# Fitting a nanobody to an acyl carrier protein

A surface that mixes hydrocarbon with charge poses a chemical problem: a binder must cover the nonpolar parts without stranding charged groups away from water. The target here, an acyl carrier protein from Verrucomicrobiota, presented such a surface along a helix and its neighboring loops. Structures and outcomes alike were computed, so every effect on binding should be read as a prediction.

Target sequence: MNDKLLVIVNQVRANKALPLLPALESTDRLREDLGFESLDLAELTVRIEEEFGVDVFADGLVNTVGEIHDRLTGSRKG

Starting nanobody (VHH): QVQLQESGGGLVQPGGSLRLSCAASGLTAKYYVIGWFRQAPGKEREFVAMILPRVSFRDYADSVKGRFTISRDNGKNTVYLQMDSLKPEDTAVYYCAAFELTPGGISFPPDEDSWGQGTQVTVSS

This is the structural model for those sequences.
């Protein structure tokens, strides 16, 4: 799960011409730390849904990698 | 070919409300973004709001957060922009656009010739 998410994050970063990351931390913020703007978050959401079948924004705001993990593991709505 | 038709503009007093519609057709990609943009006379076209109809992602420009709400019809390619607490500064031609996801990501349309004719919103007393 972490390895697949890292690949997706790095694909979005590469499409934005950002350096690839070697790893993700649960505390990484999608905008401030991963460098994502609105269209990047849109692309991220779509690629996650394609890979995992999960709409990570379905139940509210998602700001960090850890929150994505929670949504992917079937964690309760926050 | 993607076709977009805006409607719902008009003249309204400050503090009033309007609801814009964007009817999209010709979308063939599984994933796409529909966004609203606006252009006042003598200014550059600016982003207002976007929605991914297939998923729950939405975003707004800071200048309209809390006043505008983007939404969609279930199962249709019609997107709405509910504009409340309108101000004279919201006066502009409002345009919608669709952006299909490709392997290279999602990007804005290449130039202004790809936009519809828009719908005028005028906020004045």
């Amino acid at each position: 799960m972490n390895d697949k998410l890292l690949v997706i994050v790095n694909q979005v970063r590469a499409n934005k011409a950002l350096p690839l990351l070697p790893a993700l931390e649960s505390t990484d913020r999608l905008r401030e730390d991963l460098g994502f703007e609105s269209l990047d978050l849109a692309e991220l959401t779509v690629r996650i849904e394609e890979e995992f079948g999960v709409d990570v924004f379905a139940d509210g705001l998602v700001n960090t990698v850890g929150e994505i993990h929670d949504r992917l593991t079937g964690s309760r709505k926050g | 070919q993607v076709q977009l038709q805006e409607s719902g503009g008009g003249l309204v007093q400050p503090g009033g409300s309007l609801r814009l519609s964007c009817a999209a057709s010709g979308l063939t990609a599984k994933y796409y973004v529909i966004g609203w943009f606006r252009q006042a006379p003598g200014k550059e076209r600016e982003f207002v709001a976007m929605i991914l109809p297939r998923v729950s992602f939405r975003d707004y420009a800071d200048s309209v957060k809390g006043r505008f709400t983007i939404s969609r019809d279930n199962g249709k390619n019609t997107v709405y922009l509910q504009m409340d607490s309108l101000k004279p500064e919201d006066t502009a031609v409002y345009y919608c656009a669709a952006f299909e996801l490709t392997p290279g990501g999602i990007s804005f349309p290449p130039d202004e010739d790809s936009w519809g004719q828009g719908t005028q919103v005028t906020v004045s007393s």

Residues are numbered sequentially along each chain, without an antibody numbering scheme. Each candidate was built from, and compared with, the best design so far, called the current lead. All substitutions were in the binder.

## 1. F57I

F57I, in CDR2, came out behind in the prediction. The binder's phenylalanine had rested against target S38, L41, A42 and the target's own F57. With isoleucine, the complex could not be modeled reliably, so the value of a broad aromatic face here could only be inferred.

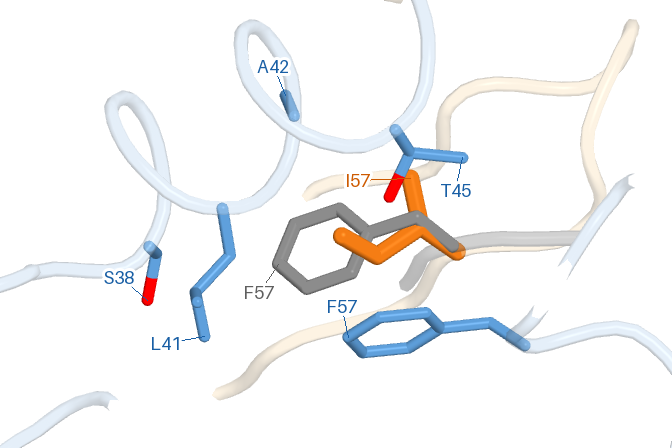
F57I near target S38, L41, A42, T45 and F57, with the old side chain gray, the new one orange and target residues blue. Only one of the repeated predictions is pictured each time, with dashes for its possible hydrogen bonds; the text counts only contacts that most of the models share.

## 2. G105P and I106V

Together, the CDR3 substitutions G105P and I106V left the prediction about level. Valine kept isoleucine's contact with target L39. Glycine had grazed target N15, E43 and R47, whereas proline grazed only N15, and binder P103 lost its backbone hydrogen bond to R47. The starting design remained the current lead.

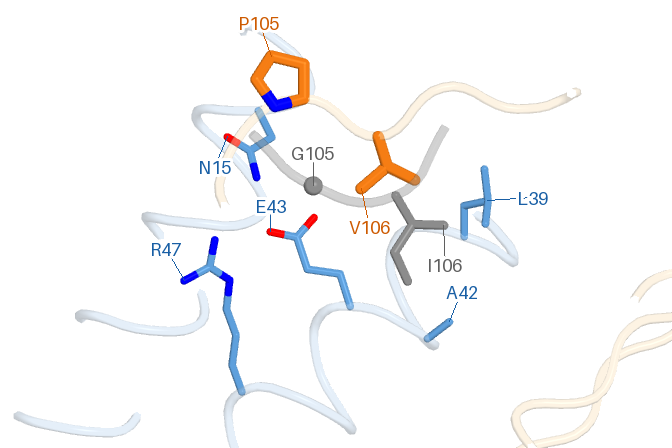
G105P and I106V with target N15, L39, A42, E43 and R47.

## 3. L52M

L52M, in CDR2, came out roughly even. Leucine had touched target A42, and the longer methionine reached V46 as well, while binder G104 gained a backbone hydrogen bond to target N15. The added contacts brought no predicted advantage, and leucine stayed.

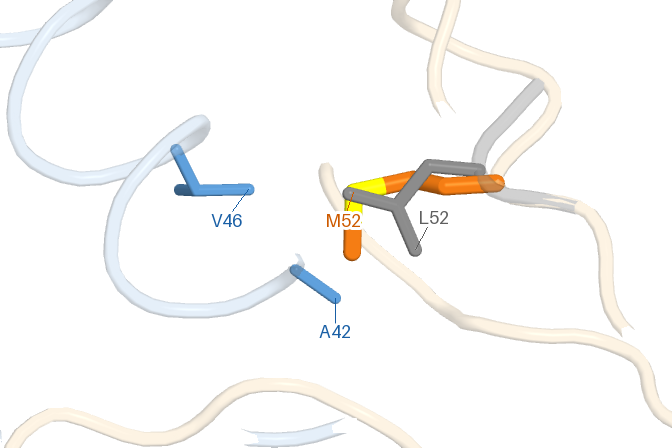
L52M beside target A42 and V46.

## 4. P103G

The CDR3 substitution P103G made little difference to the prediction and was not adopted. Both residues hydrogen-bonded to target R47 through the backbone, which may explain why the proline ring was dispensable.

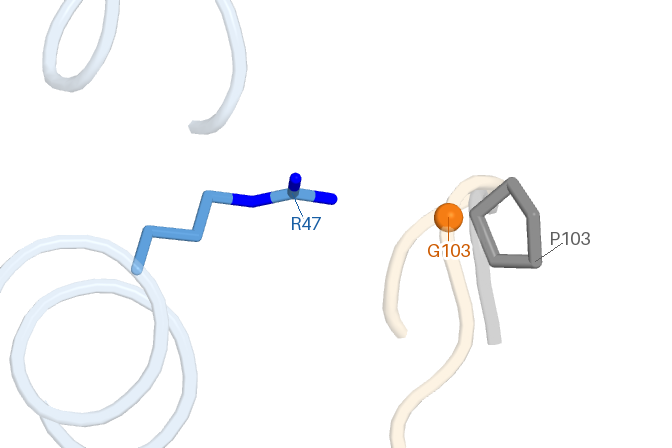
P103G beside target R47.

## 5. I106M

With I106M, the candidate drew level with the current lead but did not replace it. Isoleucine had leaned on target L39, and methionine settled against A42 instead, apparently trading one small nonpolar contact for another.

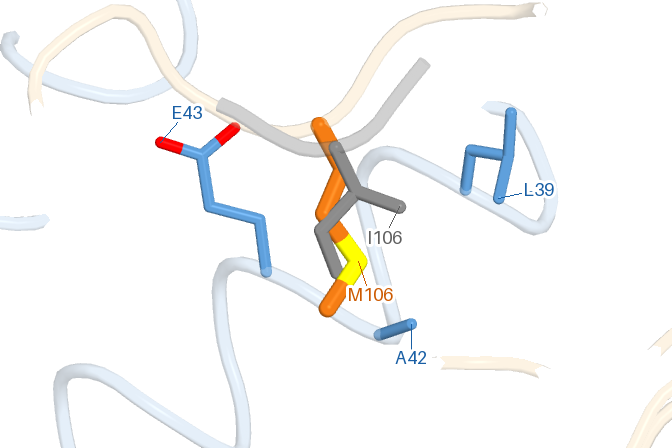
I106M near target L39, A42 and E43.

## 6. Y31I and F108L

Pairing Y31I in CDR1 with F108L in CDR3 left the prediction essentially unchanged. Isoleucine preserved tyrosine's packing against target V46 and E50 but had no hydroxyl to bond with E49. Leucine gave up phenylalanine's contact with target L39, while binder L101 gained one with E43. Neither lost interaction seemed essential, but the current lead stood.

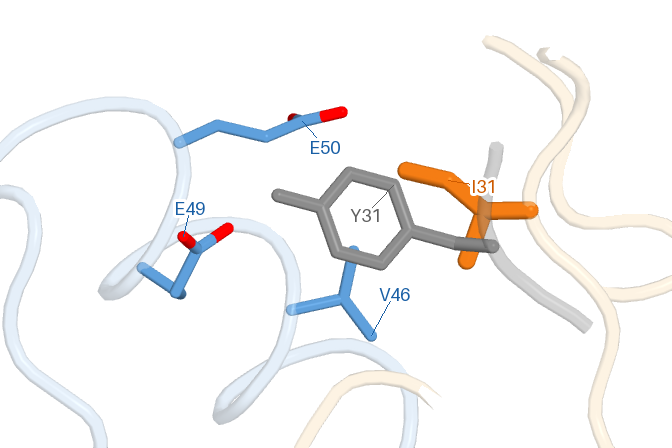
Y31I with target V46, E49 and E50.

## 7. I106W

I106W came out ahead in the prediction and became the current lead. Where isoleucine had met only target L39, tryptophan spread across L39, A42, E43 and V46 and hydrogen-bonded to the L39 backbone. Its indole ring offered a wide face spanning successive helical turns, plus an NH donor, a likely advantage over valine and methionine too. Nearby, binder L101 shifted from target V46 to E43 and R47.

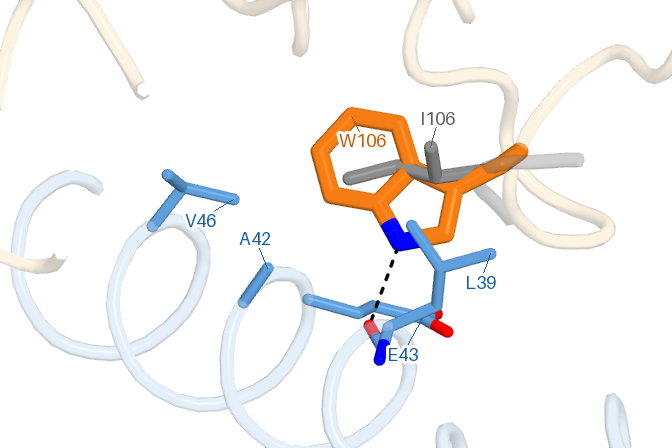
I106W against target L39, A42, E43 and V46.

## 8. P53N

The prediction hardly moved with P53N, in CDR2, and proline was retained. Neither residue made lasting contact with the target. Elsewhere, binder L101 replaced V55 against target V46, and binder P103 lost backbone hydrogen bonds to target Q11 and N15, without evident cost.

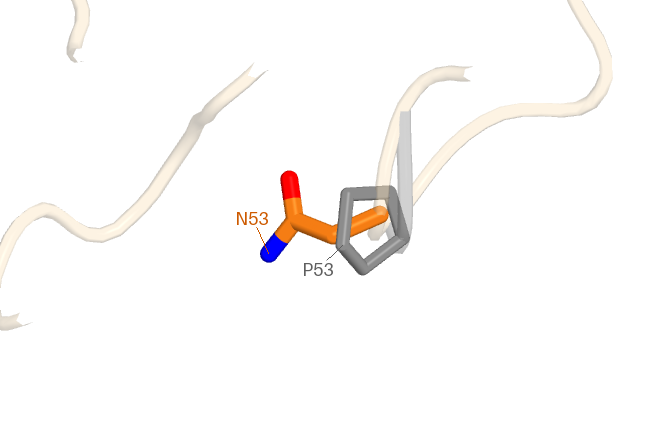
P53N, with no target residue close enough to be drawn.

## 9. F57I and F108L

The candidate combining F57I and F108L fell behind in the prediction and was set aside. Isoleucine still met target L41, A42 and F57 but lost T45, and L108 again failed to hold L39. Binder W106 also lost contact with target V46. The earlier candidates pointed toward F57I as the likelier cause, although this pairing could not separate the two effects.

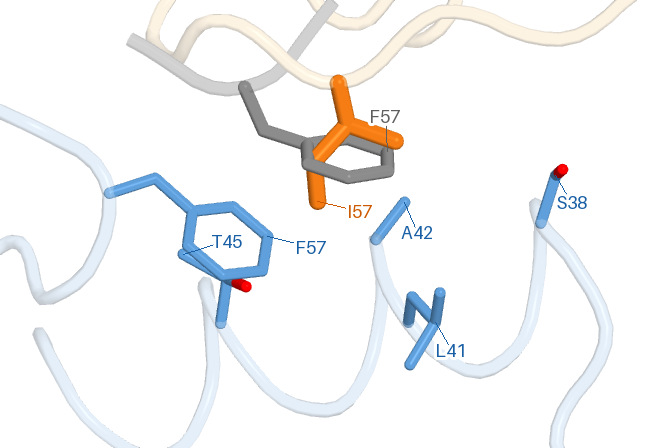
F57I with target S38, L41, A42, T45 and F57.

## 10. L101W

L101W, in CDR3, moved ahead in the prediction and was carried forward. Leucine had lain against target E43 and R47; tryptophan kept both and added V46. Glutamate and arginine carry hydrocarbon segments beneath their charged tips, and a broad ring plausibly covered these along with the valine while leaving the charges in water.

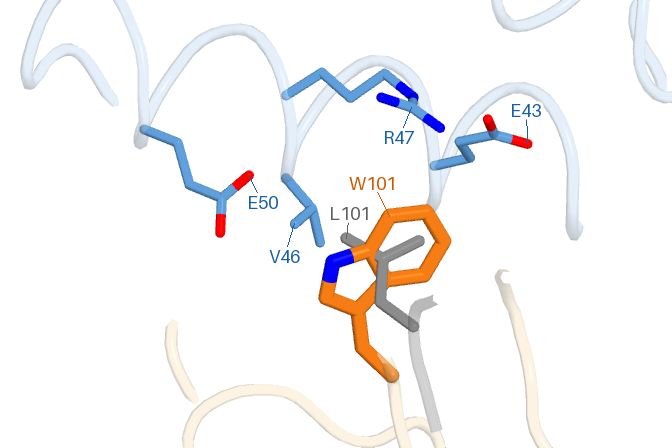
L101W near target E43, V46, R47 and E50.

## 11. P103G and G105R

Made together, P103G and G105R came out ahead in the prediction, and both entered the current lead. Position 103 had no persistent target contact before or after, and R105 only brushed target N15, which glycine had not held. Between them, binder G104 gained backbone hydrogen bonds to target N15 and R47, suggesting a better-seated loop. P103G alone had been neutral in an earlier design, but arginine was never tested alone, so the credit belonged to the pair.

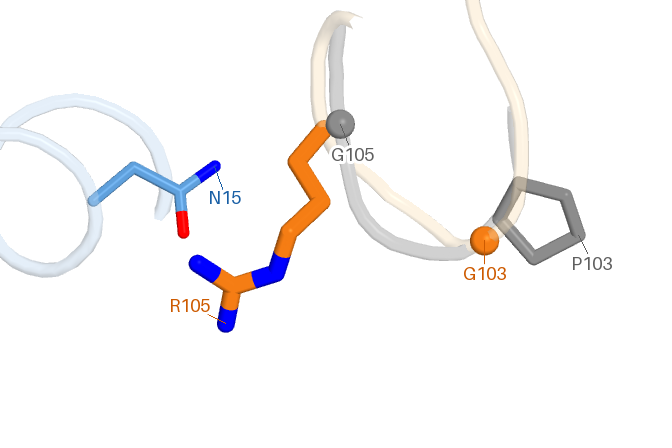
P103G and G105R near target N15.

## 12. W106K

W106K came out far behind in the prediction and was rejected. Tryptophan's hydrogen bond and its packing across target L39, A42, E43 and V46 gave way to a glancing contact with L39. Binder W101 also lost target R47, and G104 its bond to N15. Despite the acidic residues nearby, a slender, charged lysine appeared to be a poor cover for this largely nonpolar patch.

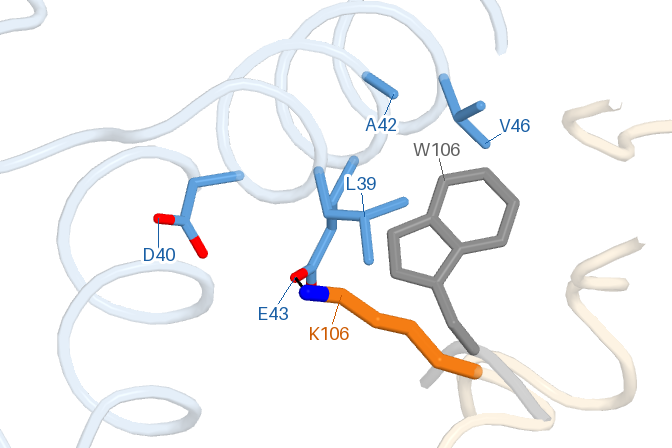
W106K among target L39, D40, A42, E43 and V46.

## 13. L52Y

The prediction put L52Y behind the current lead, so leucine stayed. Tyrosine kept contacts with target T45 and V46 but lost A42. It hydrogen-bonded to target E49, which gained a salt bridge with binder R54 but lost its bond to binder Y31. Since methionine had been tolerated, the rigid ring may have fitted poorly where an aliphatic chain could reach A42.

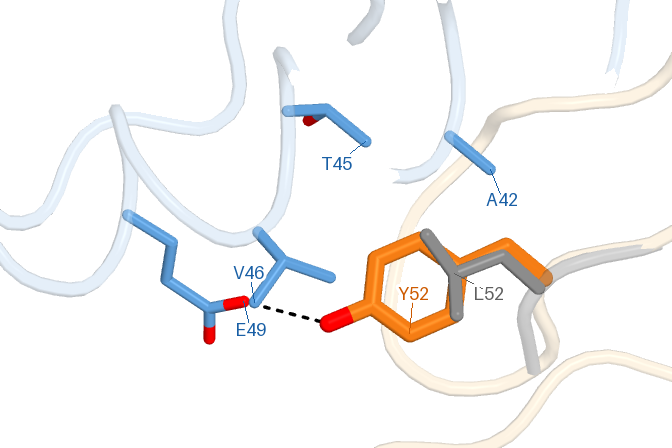
L52Y with target A42, T45, V46 and E49.

## 14. V33W

V33W, in CDR1, also finished behind in the prediction and was dropped. Tryptophan touched only target L39, just as valine had, while binder M50 lost L39 and binder L52 lost T45. The extra bulk probably crowded its neighbors without finding new surface.

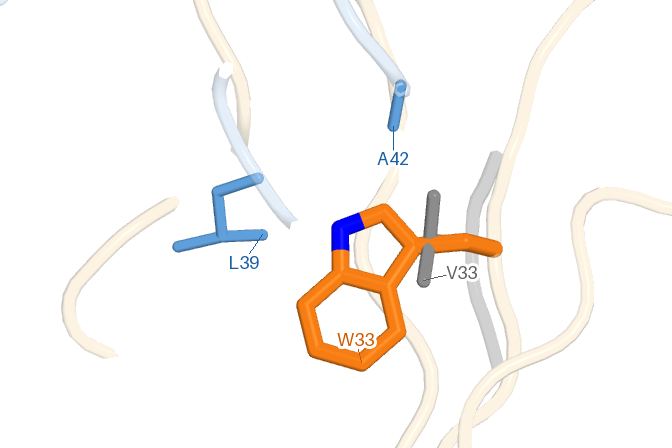
V33W near target L39 and A42.

## 15. D59R and G104N

D59R in CDR2, combined with G104N in CDR3, came out about even. Aspartate had formed a salt bridge with target R31 and a hydrogen bond to S38. Arginine lost both but lay along target S38, L41 and F57, perhaps compensating through packing. Asparagine preserved glycine's backbone bonds to target N15 and R47. Neither substitution was kept.

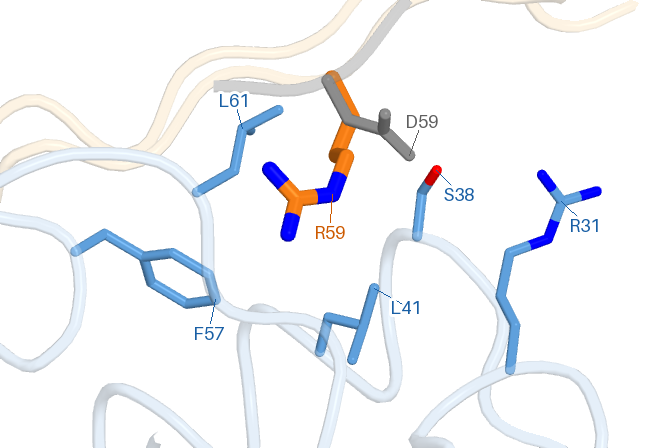
D59R with target R31, S38, L41, F57 and L61.

## 16. F57W and D59E

The pair F57W and D59E ran level in the prediction, leaving the current lead in place. Tryptophan retained phenylalanine's contacts with target L41, A42 and F57 and added S38. Glutamate reproduced aspartate's salt bridge to target R31 and hydrogen bond to S38. Conserving the aromatic ring and the negative charge seemed to conserve their roles.

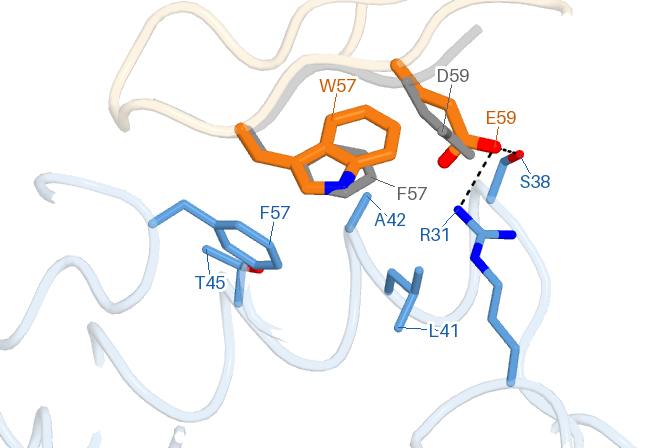
F57W and D59E near target R31, S38, L41, A42, T45 and F57.

## 17. V55L

V55L, in CDR2, came out ahead in the prediction and became the current lead. Valine had touched target T45 and D55, and leucine extended to V46 and E49 as well. Its longer reach presumably outweighed the contacts lost elsewhere, between binder Y31, V33 and L52 and target E50, L39 and T45, respectively.

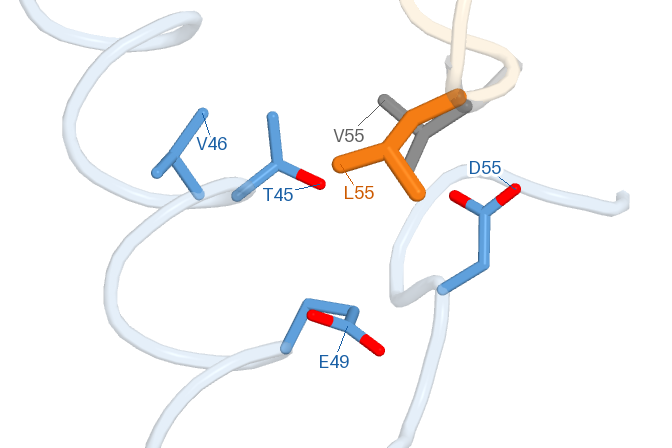
V55L against target T45, V46, E49 and D55.

## 18. F99Y

F99Y, in CDR3, produced no appreciable change in the prediction and was not adopted. Tyrosine reached target L39, whereas phenylalanine had made no sustained contact. Binder M50, W106 and F108 already surrounded that leucine, perhaps leaving little to gain.

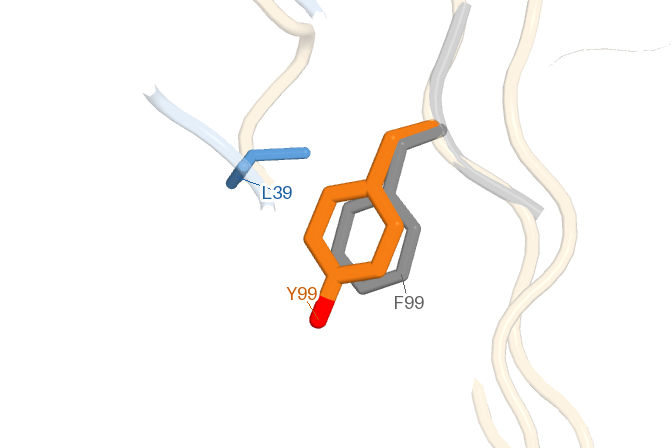
F99Y beside target L39.

## What the target wants from a binder

The best design carried V55L, L101W, P103G, G105R and I106W. It came out far ahead of the start in the prediction, with a confidently modeled interface.

Final nanobody: QVQLQESGGGLVQPGGSLRLSCAASGLTAKYYVIGWFRQAPGKEREFVAMILPRLSFRDYADSVKGRFTISRDNGKNTVYLQMDSLKPEDTAVYYCAAFEWTGGRWSFPPDEDSWGQGTQVTVSS

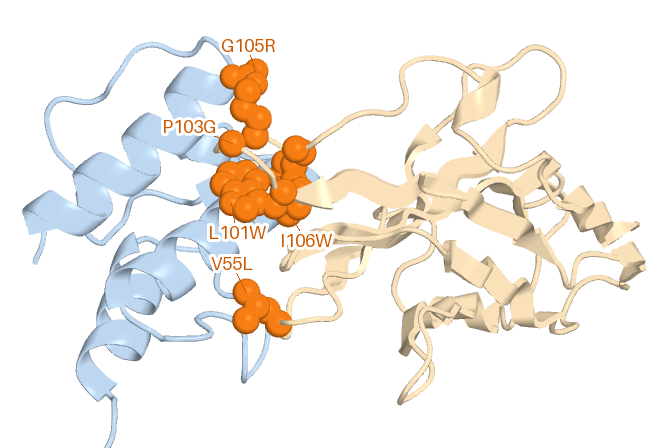
The final complex, with the target pale blue, the binder pale orange and side chains that differ from the start as orange spheres.

The predictions favored broad coverage of the target helix from L39 to R47. In the binder, that meant tryptophan at 106 over target L39, A42, E43 and V46, and another at 101 over E43, V46 and R47. CDR2 was best served by leucine at 55, an aliphatic residue at 52 and an aromatic ring at 57 facing target L41, A42 and F57.

Polar contacts bordered this core. The binder's G103 and R105 were favored as a pair, with the backbone between them bonded to target N15 and R47. Binder S56 bonded to target D55 but was never varied, while the side-chain bonds of binder Y31 and D59 appeared replaceable.

The predictions argued most strongly against lysine at binder position 106, and also against isoleucine at 57, tyrosine at 52 and tryptophan at 33. Large rings were favored where they could cover more of the helix without displacing their neighbors.